# Nanobody edits against an HPt domain-containing protein

The target is an HPt domain-containing protein from Phycisphaerales.

Target sequence: MTYVENYIMDYQPQDILDENIVAELLDVGDAEFLQDLFETYIQDAHEKIDGMTKALATQDANTLGKLAHTFKGASGNIGAIKLSQIAEKLQHMGHQDQLEGVEAVVADLIELYQLVEQAMKVKMQELQ

Starting nanobody, numbered sequentially along the chain: QVQLVESGGGLVQAGGSLRLSCAASGSISSINLMGWYRQAPGKERELVAAITRAGETVYADSVKGRFTISRDNAKNTVYLQMNSLKPEDTAVYYCNFQQYSLTPGGAIRSEYWGKGTPVTVSS

Computed backbone of the complex, before any changes:
Amino acid sequence: MTYVENYIMDYQPQDILDENIVAELLDVGDAEFLQDLFETYIQDAHEKIDGMTKALATQDANTLGKLAHTFKGASGNIGAIKLSQIAEKLQHMGHQDQLEGVEAVVADLIELYQLVEQAMKVKMQELQ
Amino acid sequence: QVQLVESGGGLVQAGGSLRLSCAASGSISSINLMGWYRQAPGKERELVAAITRAGETVYADSVKGRFTISRDNAKNTVYLQMNSLKPEDTAVYYCNFQQYSLTPGGAIRSEYWGKGTPVTVSS
Repeated sequence: MTYVENYIMDYQPQDILDENIVAELLDVGDAEFLQDLFETYIQDAHEKIDGMTKALATQDANTLGKLAHTFKGASGNIGAIKLSQIAEKLQHMGHQDQLEGVEAVVADLIELYQLVEQAMKVKMQELQ
Repeated sequence: QVQLVESGGGLVQAGGSLRLSCAASGSISSINLMGWYRQAPGKERELVAAITRAGETVYADSVKGRFTISRDNAKNTVYLQMNSLKPEDTAVYYCNFQQYSLTPGGAIRSEYWGKGTPVTVSS
């Protein structure tokens, strides 16, 4: 079926949150630890997204790149690999002082972040 | 005021199917994420499924393979096709729309909820 083939080639279809990374976090801590980690990540993510939006509005490529770098690391640590990849793209664009097209990449990051929030809710629903 | 209006709920026998729809009763633009939640009596509201503009989805494990979320971006409408229904799926189903807007003063989140449509699955 052509539909399935297209999704497989361009996408890591299993995880908006990587199940192996989440399982490792649960092995290190417990469900309460994971809940606290997710809540902290969400609060920090809102702050980072807000900061990146403000940096874009003032054309502050350096601040954008620094915030994107931190967001990339935090996202990777909780298993949000696709989100981390978008953040890496923003980090490089900020580092190169290239702001053309950055608004679209920030919009993509925000949209995927909203889905990551939903994936975290699903995971926590499973552990309760 | 923008209100989300669900439709398609009702009473159905186990194994049956229902299709829920949800549309805005007003002018809304730029909806990033649309989703369905449900709340059974005595339980907390839980996420059922969510979908981005690009069509990426998340499903609760309890509905994966049985429910399909979809959206029509031109109509700002979200759908939930519910197949192979079980008594455990009995709940009030709510749609949820989320915006996350870029502004010079920062990012602004807006969230809209429907009033809910009851679904009862009899054994």

Every structure and binding outcome below was computed; none of these binders was made or tested in a laboratory.

## Round 1: E56Y/V58I

Both edits, E56Y and V58I, sat in CDR2 of the binder. With them made, binding to the target was likely to be comparable to that of the baseline, here the starting nanobody, which stayed in place. E56 had formed a salt bridge with the target's K82. Y56 instead hydrogen-bonded through its side chain to the backbone of target I8, M9 and D10, and lay against I8, M9, Y11 and L115. V58 had touched I16, L115, A119 and V122, whereas I58 met mainly Q118. Gains at 56 may have been offset by losses at 58, but the pair cannot show this.

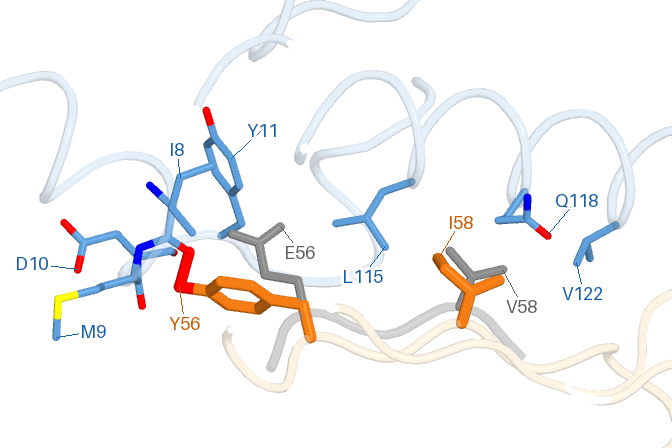
E56Y and V58I with target residues I8, M9, D10, Y11, L115, Q118 and V122; old side chains are gray, new ones orange and the target's residues blue. Throughout, dashed lines are the polar contacts of just the one model drawn; the text goes by what most predictions agree on, which may be fewer bonds.

## Round 2: L33V/Q98M

This round joined L33V in CDR1 to Q98M in CDR3. Within the binder, the change was predicted to decrease affinity for the target sharply, so the baseline was kept. L33 had rested against target Q114, L115 and Q118; the smaller V33 made only slight contact in that area. Q98 had hydrogen-bonded to Q114, and M98, which has no comparable polar group, merely grazed Q114 and Q118. Lost bulk at 33 and lost polarity at 98 are both plausible causes, and this round could not separate them.

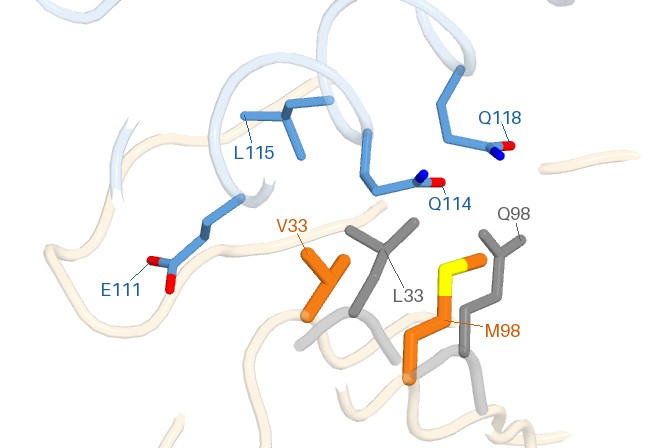
L33V and Q98M with target residues E111, Q114, L115 and Q118.

## Round 3: A54S/Q98M

Here Q98M returned, this time beside A54S in CDR2. Carrying both, the binder was probably a much weaker one than the baseline, which did not change. S54 kept the backbone hydrogen bond that A54 had made to target E111 and added one from its side chain. M98 again gave up the hydrogen bond to Q114 for slight contact. The loss of polarity at 98 is the likelier reason, though R53 also lost its salt bridge with E111 and Y37 its hydrogen bond to K121.

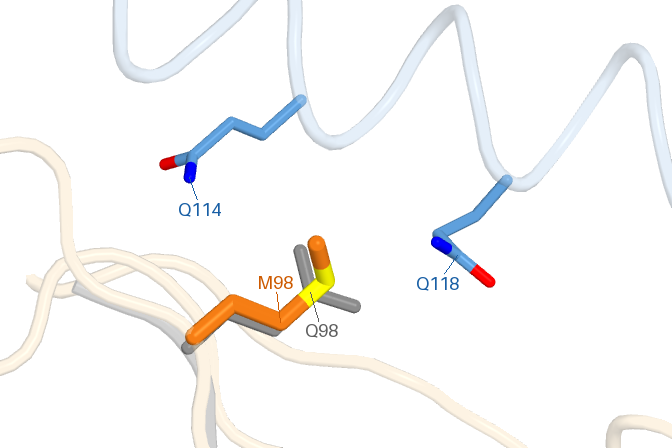
Q98M with target residues Q114 and Q118.

## Round 4: A54S/E56Y

The two CDR2 edits A54S and E56Y were now made together. With both in place, binding to the target was likely to be better, and both were carried forward into a new baseline. S54 hydrogen-bonded to target E111 through its side chain as well as its backbone. Y56 gave up the salt bridge that E56 had made with K82 and settled against Y11 and L115, where an aromatic side chain plausibly suits the surface better than a charged one. R53 lost its salt bridge with E111, evidently without spoiling the predicted result. How much each edit contributed is unknown.

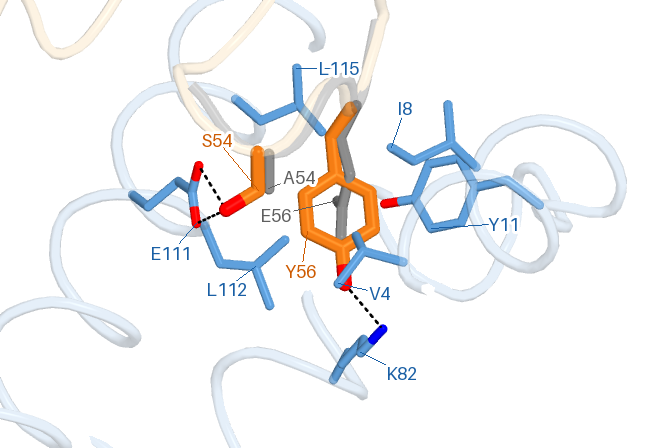
A54S and E56Y with target residues V4, I8, Y11, K82, E111, L112 and L115.

## Round 5: S54E/R109L

The edits were S54E in CDR2 and R109L in CDR3. Within the binder, this change was predicted to decrease affinity for the target by a wide margin, and the baseline stood. S54 had hydrogen-bonded to target E111; E54 lost those bonds and placed a negative charge near E111's own. Repulsion between them is a reasonable inference. R109 had hydrogen-bonded to H46 and lain against it, while L109 only brushed Q114. Both edits removed polar contacts, so the blame cannot be divided.

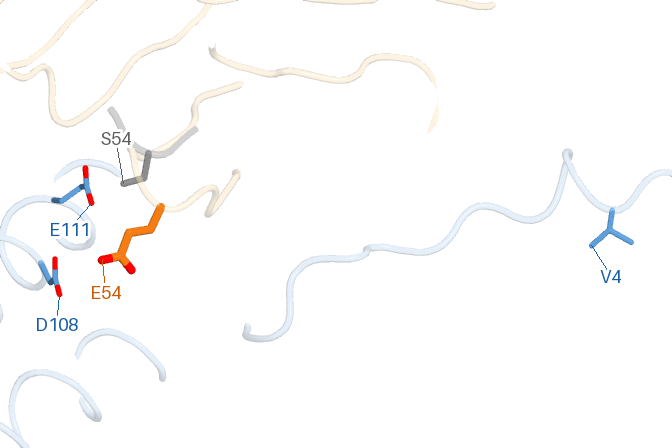
S54E with target residues V4, D108 and E111.

## Round 6: T52S/L102I

T52S fell in CDR2 and L102I in CDR3. Carrying them, the binder was probably a stronger one than the baseline, and both edits were carried forward. S52 kept the hydrogen bond to target E111 and the contact with E111 and L115 that T52 had made. L102 had sat against T53, V106 and I110; I102 touched these and also E103 and A107. The backbone of A107 gained a hydrogen bond to T53. The wider contact at 102 may have helped, but the edits were not tested apart.

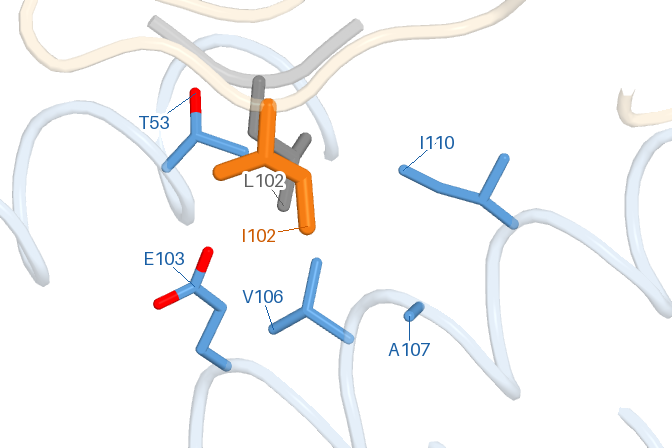
L102I with target residues T53, E103, V106, A107 and I110.

## Round 7: Y100T/T103I

Both edits, Y100T and T103I, lay in CDR3. If they were made, binding to the target was likely to be much poorer, so the baseline held. Y100 had hydrogen-bonded to target H46 and lain against H46, I49, I110, Y113 and Q114. T100 kept only the contact with I110. T103 had grazed T53, and I103 made no lasting contact. Losing the large aromatic ring at 100 is the likeliest reason, though T103I cannot be cleared.

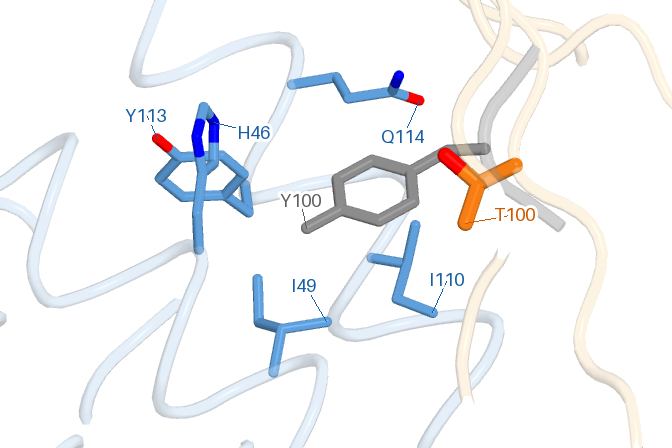
Y100T with target residues H46, I49, I110, Y113 and Q114.

## Round 8: R53G/Y100F

R53G in CDR2 was paired with Y100F in CDR3. Within the binder, this change was predicted not to alter affinity for the target appreciably, and the baseline stayed. G53 lost the backbone hydrogen bond that R53 had made to target E111. F100 lost the hydrogen bond to H46 and the contact with it, but still lay against I49, I110, Y113 and Q114. Keeping an aromatic ring at 100 may be what preserved binding.

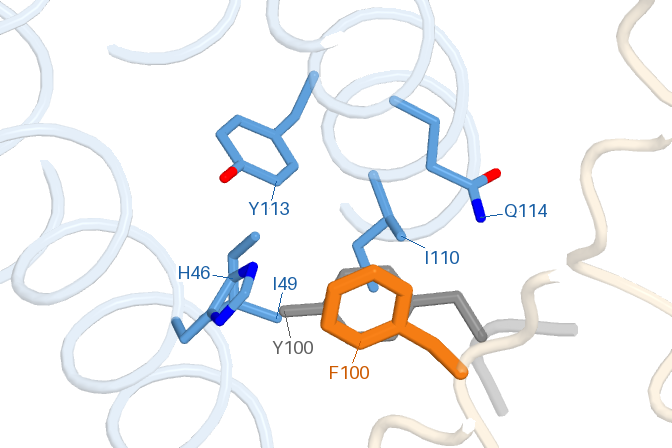
Y100F with target residues H46, I49, I110, Y113 and Q114.

## Round 9: L33T/Y100W

L33T changed CDR1 and Y100W changed CDR3. Carrying both, the binder was probably a weaker one than the baseline, which was retained. T33 gained a hydrogen bond to target Q114 but lost L33's contact with Q118. W100 touched the same residues as Y100, without the hydrogen bond to H46. Y100F had lost that bond too, at no predicted cost, so its absence alone is a poor explanation. The smaller, more polar side chain at 33 may be to blame, but the larger ring at 100 was not tested alone.

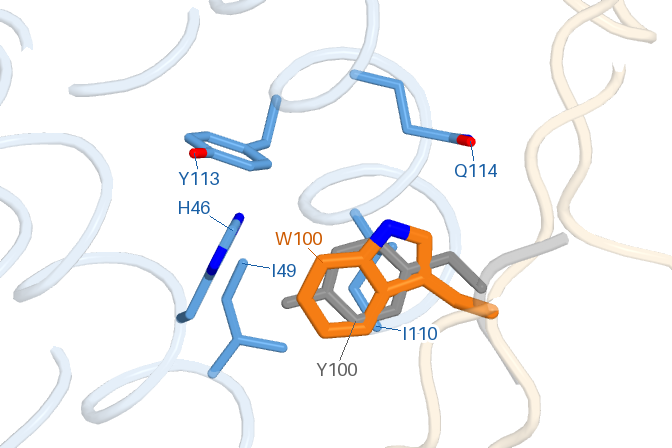
Y100W with target residues H46, I49, I110, Y113 and Q114.

## Round 10: S54A/I102R

S54A restored the starting residue in CDR2, and I102R altered CDR3. With both made, binding to the target was likely to be poorer, and the baseline was unchanged. A54 kept the backbone hydrogen bond to target E111 but not the side-chain one. R102 still lay against T53, V106, A107 and I110, and its side chain hydrogen-bonded to the backbone of E103. Even so, a charged group probably suits these largely nonpolar neighbors less well than isoleucine. Either edit could have contributed.

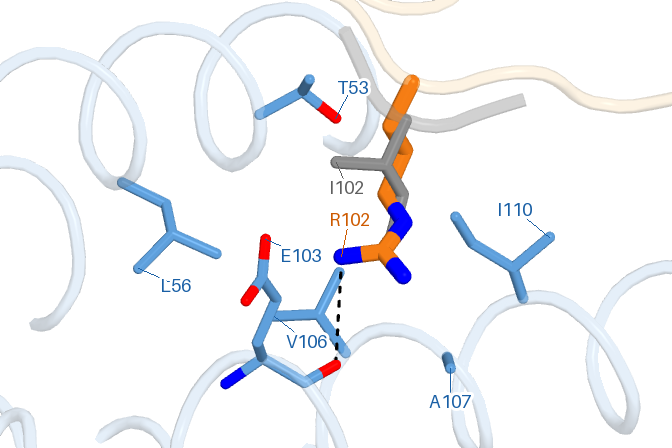
I102R with target residues T53, L56, E103, V106, A107 and I110.

## Round 11: Y56I/I102L

Y56I in CDR2 came with I102L, a return to the starting residue in CDR3. Within the binder, the change was predicted to leave affinity for the target about the same, so the baseline remained. I56 kept Y56's contact with target Y11 and L115 but not its side-chain hydrogen bond to the backbone of M9. L102 lost contact with E103 and A107 while holding T53, V106 and I110. Both positions stayed hydrophobic, which probably matters more than the exact shape.

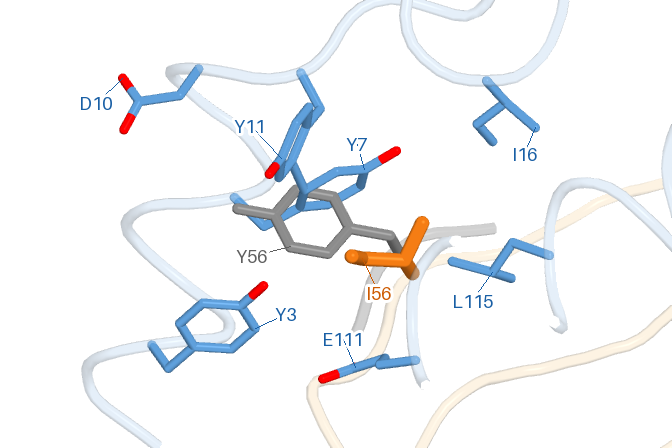
Y56I with target residues Y3, Y7, D10, Y11, I16, E111 and L115.

## Round 12: G105M/G106S

Two neighboring CDR3 glycines were replaced, by G105M and G106S. Carrying these edits, the binder was probably far weaker than the baseline, which was kept. Both glycines had only grazed the target around D50 and K54; M105 and S106 made no lasting contact. Elsewhere, Q98 lost its hydrogen bond to Q114, and Y100 lost both its hydrogen bond to H46 and its contact there. The added side chains may have disturbed the loop, since glycine has none.

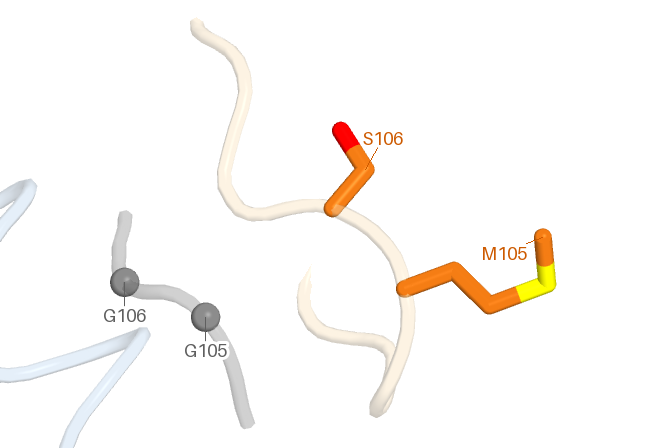
G105M and G106S, with the old binder laid onto the new pose and no target residue close enough to be drawn.

## Round 13: V58I/Y100F

V58I in CDR2 and Y100F in CDR3 had each been seen before, but not together. With both made, binding to the target was likely to be comparable, and the baseline stayed. I58 touched target L115 and A119 where V58 had touched L115 and Q118. F100 again lost H46 but kept I49, I110 and Q114. Both edits preserved the general character of the side chain, nonpolar at 58 and aromatic at 100, which fits the small predicted effect.

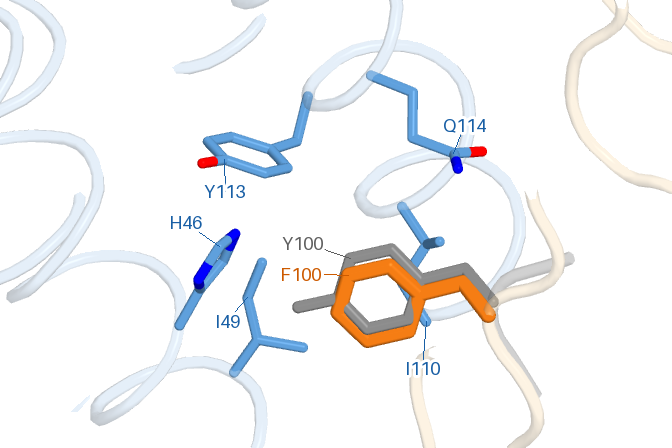
Y100F with target residues H46, I49, I110, Y113 and Q114.

## Round 14: L33V/P104S

L33V in CDR1 was combined with P104S in CDR3. Within the binder, this change was predicted to decrease affinity for the target greatly, leaving the baseline in place. V33 kept L33's contact with target Q114 but lost Q118. P104 had grazed K54 and A57, and S104 grazed only A57. Y100 also lost contact with H46 and Y113. The reduced bulk at 33 is a likely factor, as in the earlier L33V round, but P104S may have added to it.

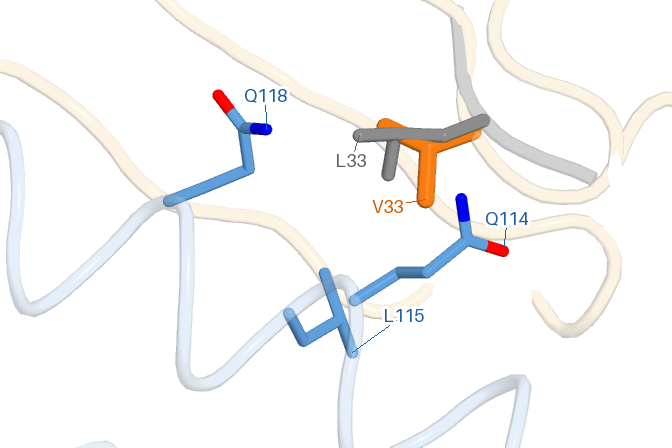
L33V with target residues Q114, L115 and Q118.

## Round 15: Y59V/A107S

The edits were Y59V, at the end of CDR2, and A107S in CDR3. Carrying them, the binder was probably no different from the baseline, which was not replaced. Y59 and V59 alike only grazed target V122. A107 and S107 both made backbone hydrogen bonds to D50 and T53. Because those bonds come from the backbone, a small change of side chain could plausibly leave them alone.

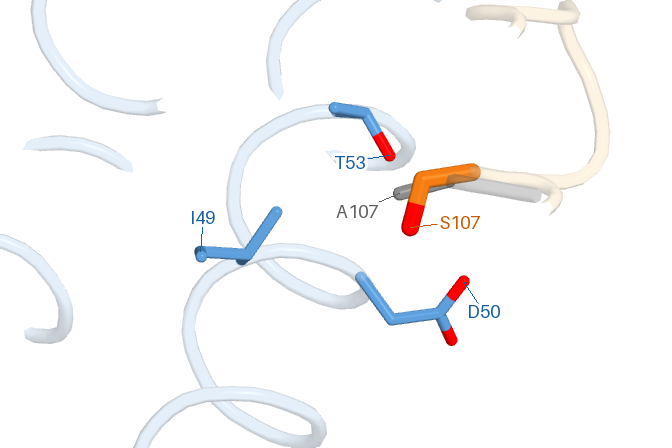
A107S with target residues I49, D50 and T53.

## Round 16: N32D/Y56W

N32D in CDR1 was made with Y56W in CDR2. With both in place, binding to the target was likely to be poorer, so the baseline held. D32, now negatively charged, made slight contact with target Q114, much as N32 had. W56 kept Y11 and L115 but lost the hydrogen bond to the backbone of M9. Y56I had lost that bond without predicted harm, so it is not a sufficient reason. Q98 and Y100 also lost contacts, and the cause remains unclear.

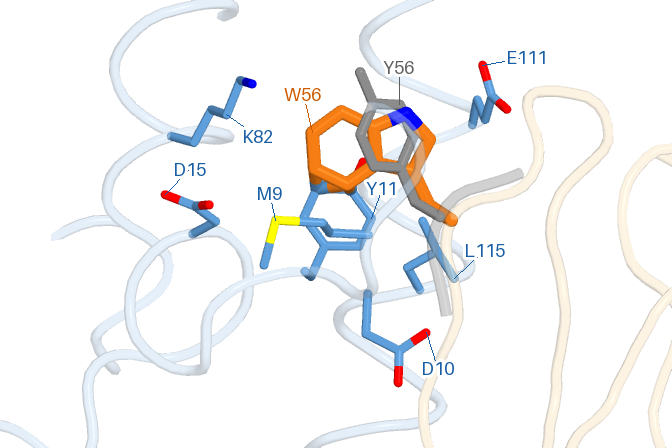
Y56W with target residues M9, D10, Y11, D15, K82, E111 and L115.

## Round 17: L33A/S54A

L33A shortened a CDR1 side chain, and S54A again restored the starting CDR2 residue. Within the binder, the change was predicted to decrease affinity for the target severely, and the baseline was kept. A33 only grazed target Q114, where L33 had rested against Q114 and Q118. A54 retained its backbone hydrogen bond to E111 but lost the side-chain one. The large loss of nonpolar bulk at 33 is the likelier main cause, though S54A may have contributed.

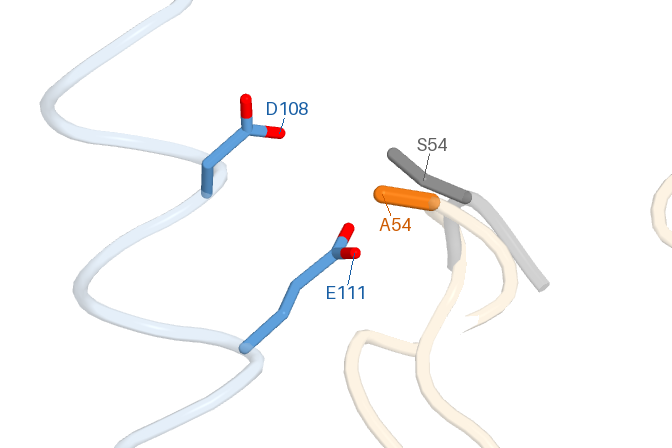
S54A with target residues D108 and E111, with the old binder laid onto the new pose.

## Round 18: G55L/T57L

G55L and T57L both put leucine into CDR2. Carrying them, the binder was probably a weaker one than the baseline, which again stayed. Neither G55 nor L55 made lasting contact with the target, and T57 and L57 both only grazed I16. N32 even gained a hydrogen bond to Q114 and contact with it. The contacts therefore do not explain the predicted loss.

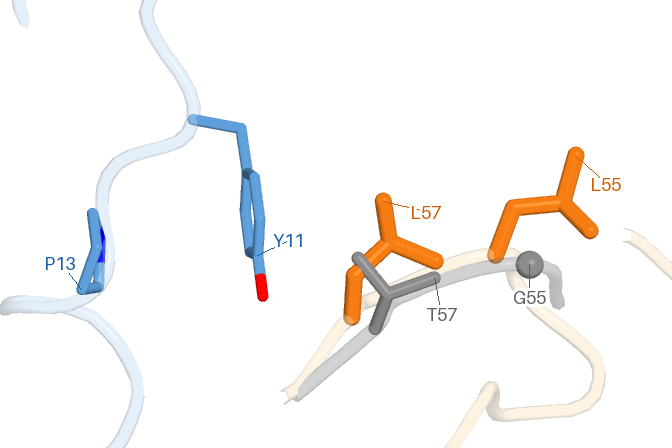
G55L and T57L with target residues Y11 and P13.

## The final design

The best design was the baseline set in round 6, carrying T52S, A54S, E56Y and L102I. It was predicted to bind much more strongly than the starting nanobody.

Final sequence: QVQLVESGGGLVQAGGSLRLSCAASGSISSINLMGWYRQAPGKERELVAAISRSGYTVYADSVKGRFTISRDNAKNTVYLQMNSLKPEDTAVYYCNFQQYSITPGGAIRSEYWGKGTPVTVSS

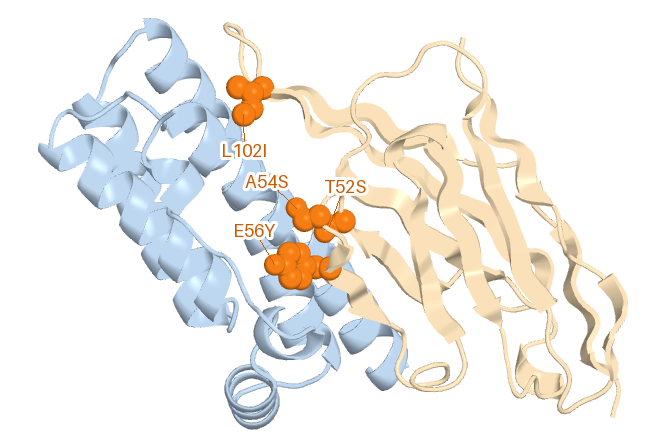
The whole final complex, with the target pale blue, the binder pale orange and the side chains that differ from the start shown as orange spheres.

## What the predictions favor against this target

The predictions favor a nonpolar side chain as large as leucine at binder position 33, against target Q114 and Q118. Valine, alanine and threonine all appeared in weaker designs, though always with a second edit. Position 100 favors an aromatic ring among I49, I110 and Q114: phenylalanine was tolerated twice, threonine came with a large loss, and tryptophan remains uncertain. Position 102 favors isoleucine or leucine near T53, V106 and I110, while arginine was part of a weaker pair.

In CDR2, position 54 favors a small residue, with serine preferred to alanine for its extra hydrogen bond to E111. Glutamate there is best avoided, since it brings like charges together. Position 56 favors tyrosine against Y11 and L115. Isoleucine appeared acceptable, and tryptophan is in doubt. Position 58 accepted valine or isoleucine, and position 52 serine, which kept the link to E111.

Position 98 favors glutamine, which can hydrogen-bond to Q114; methionine accompanied a large loss twice. Arginine at 109, near H46, and the glycines at 105 and 106 are also best kept, though each rests on a single paired test. Leucines at 55 and 57 are better avoided, for reasons the contacts do not reveal.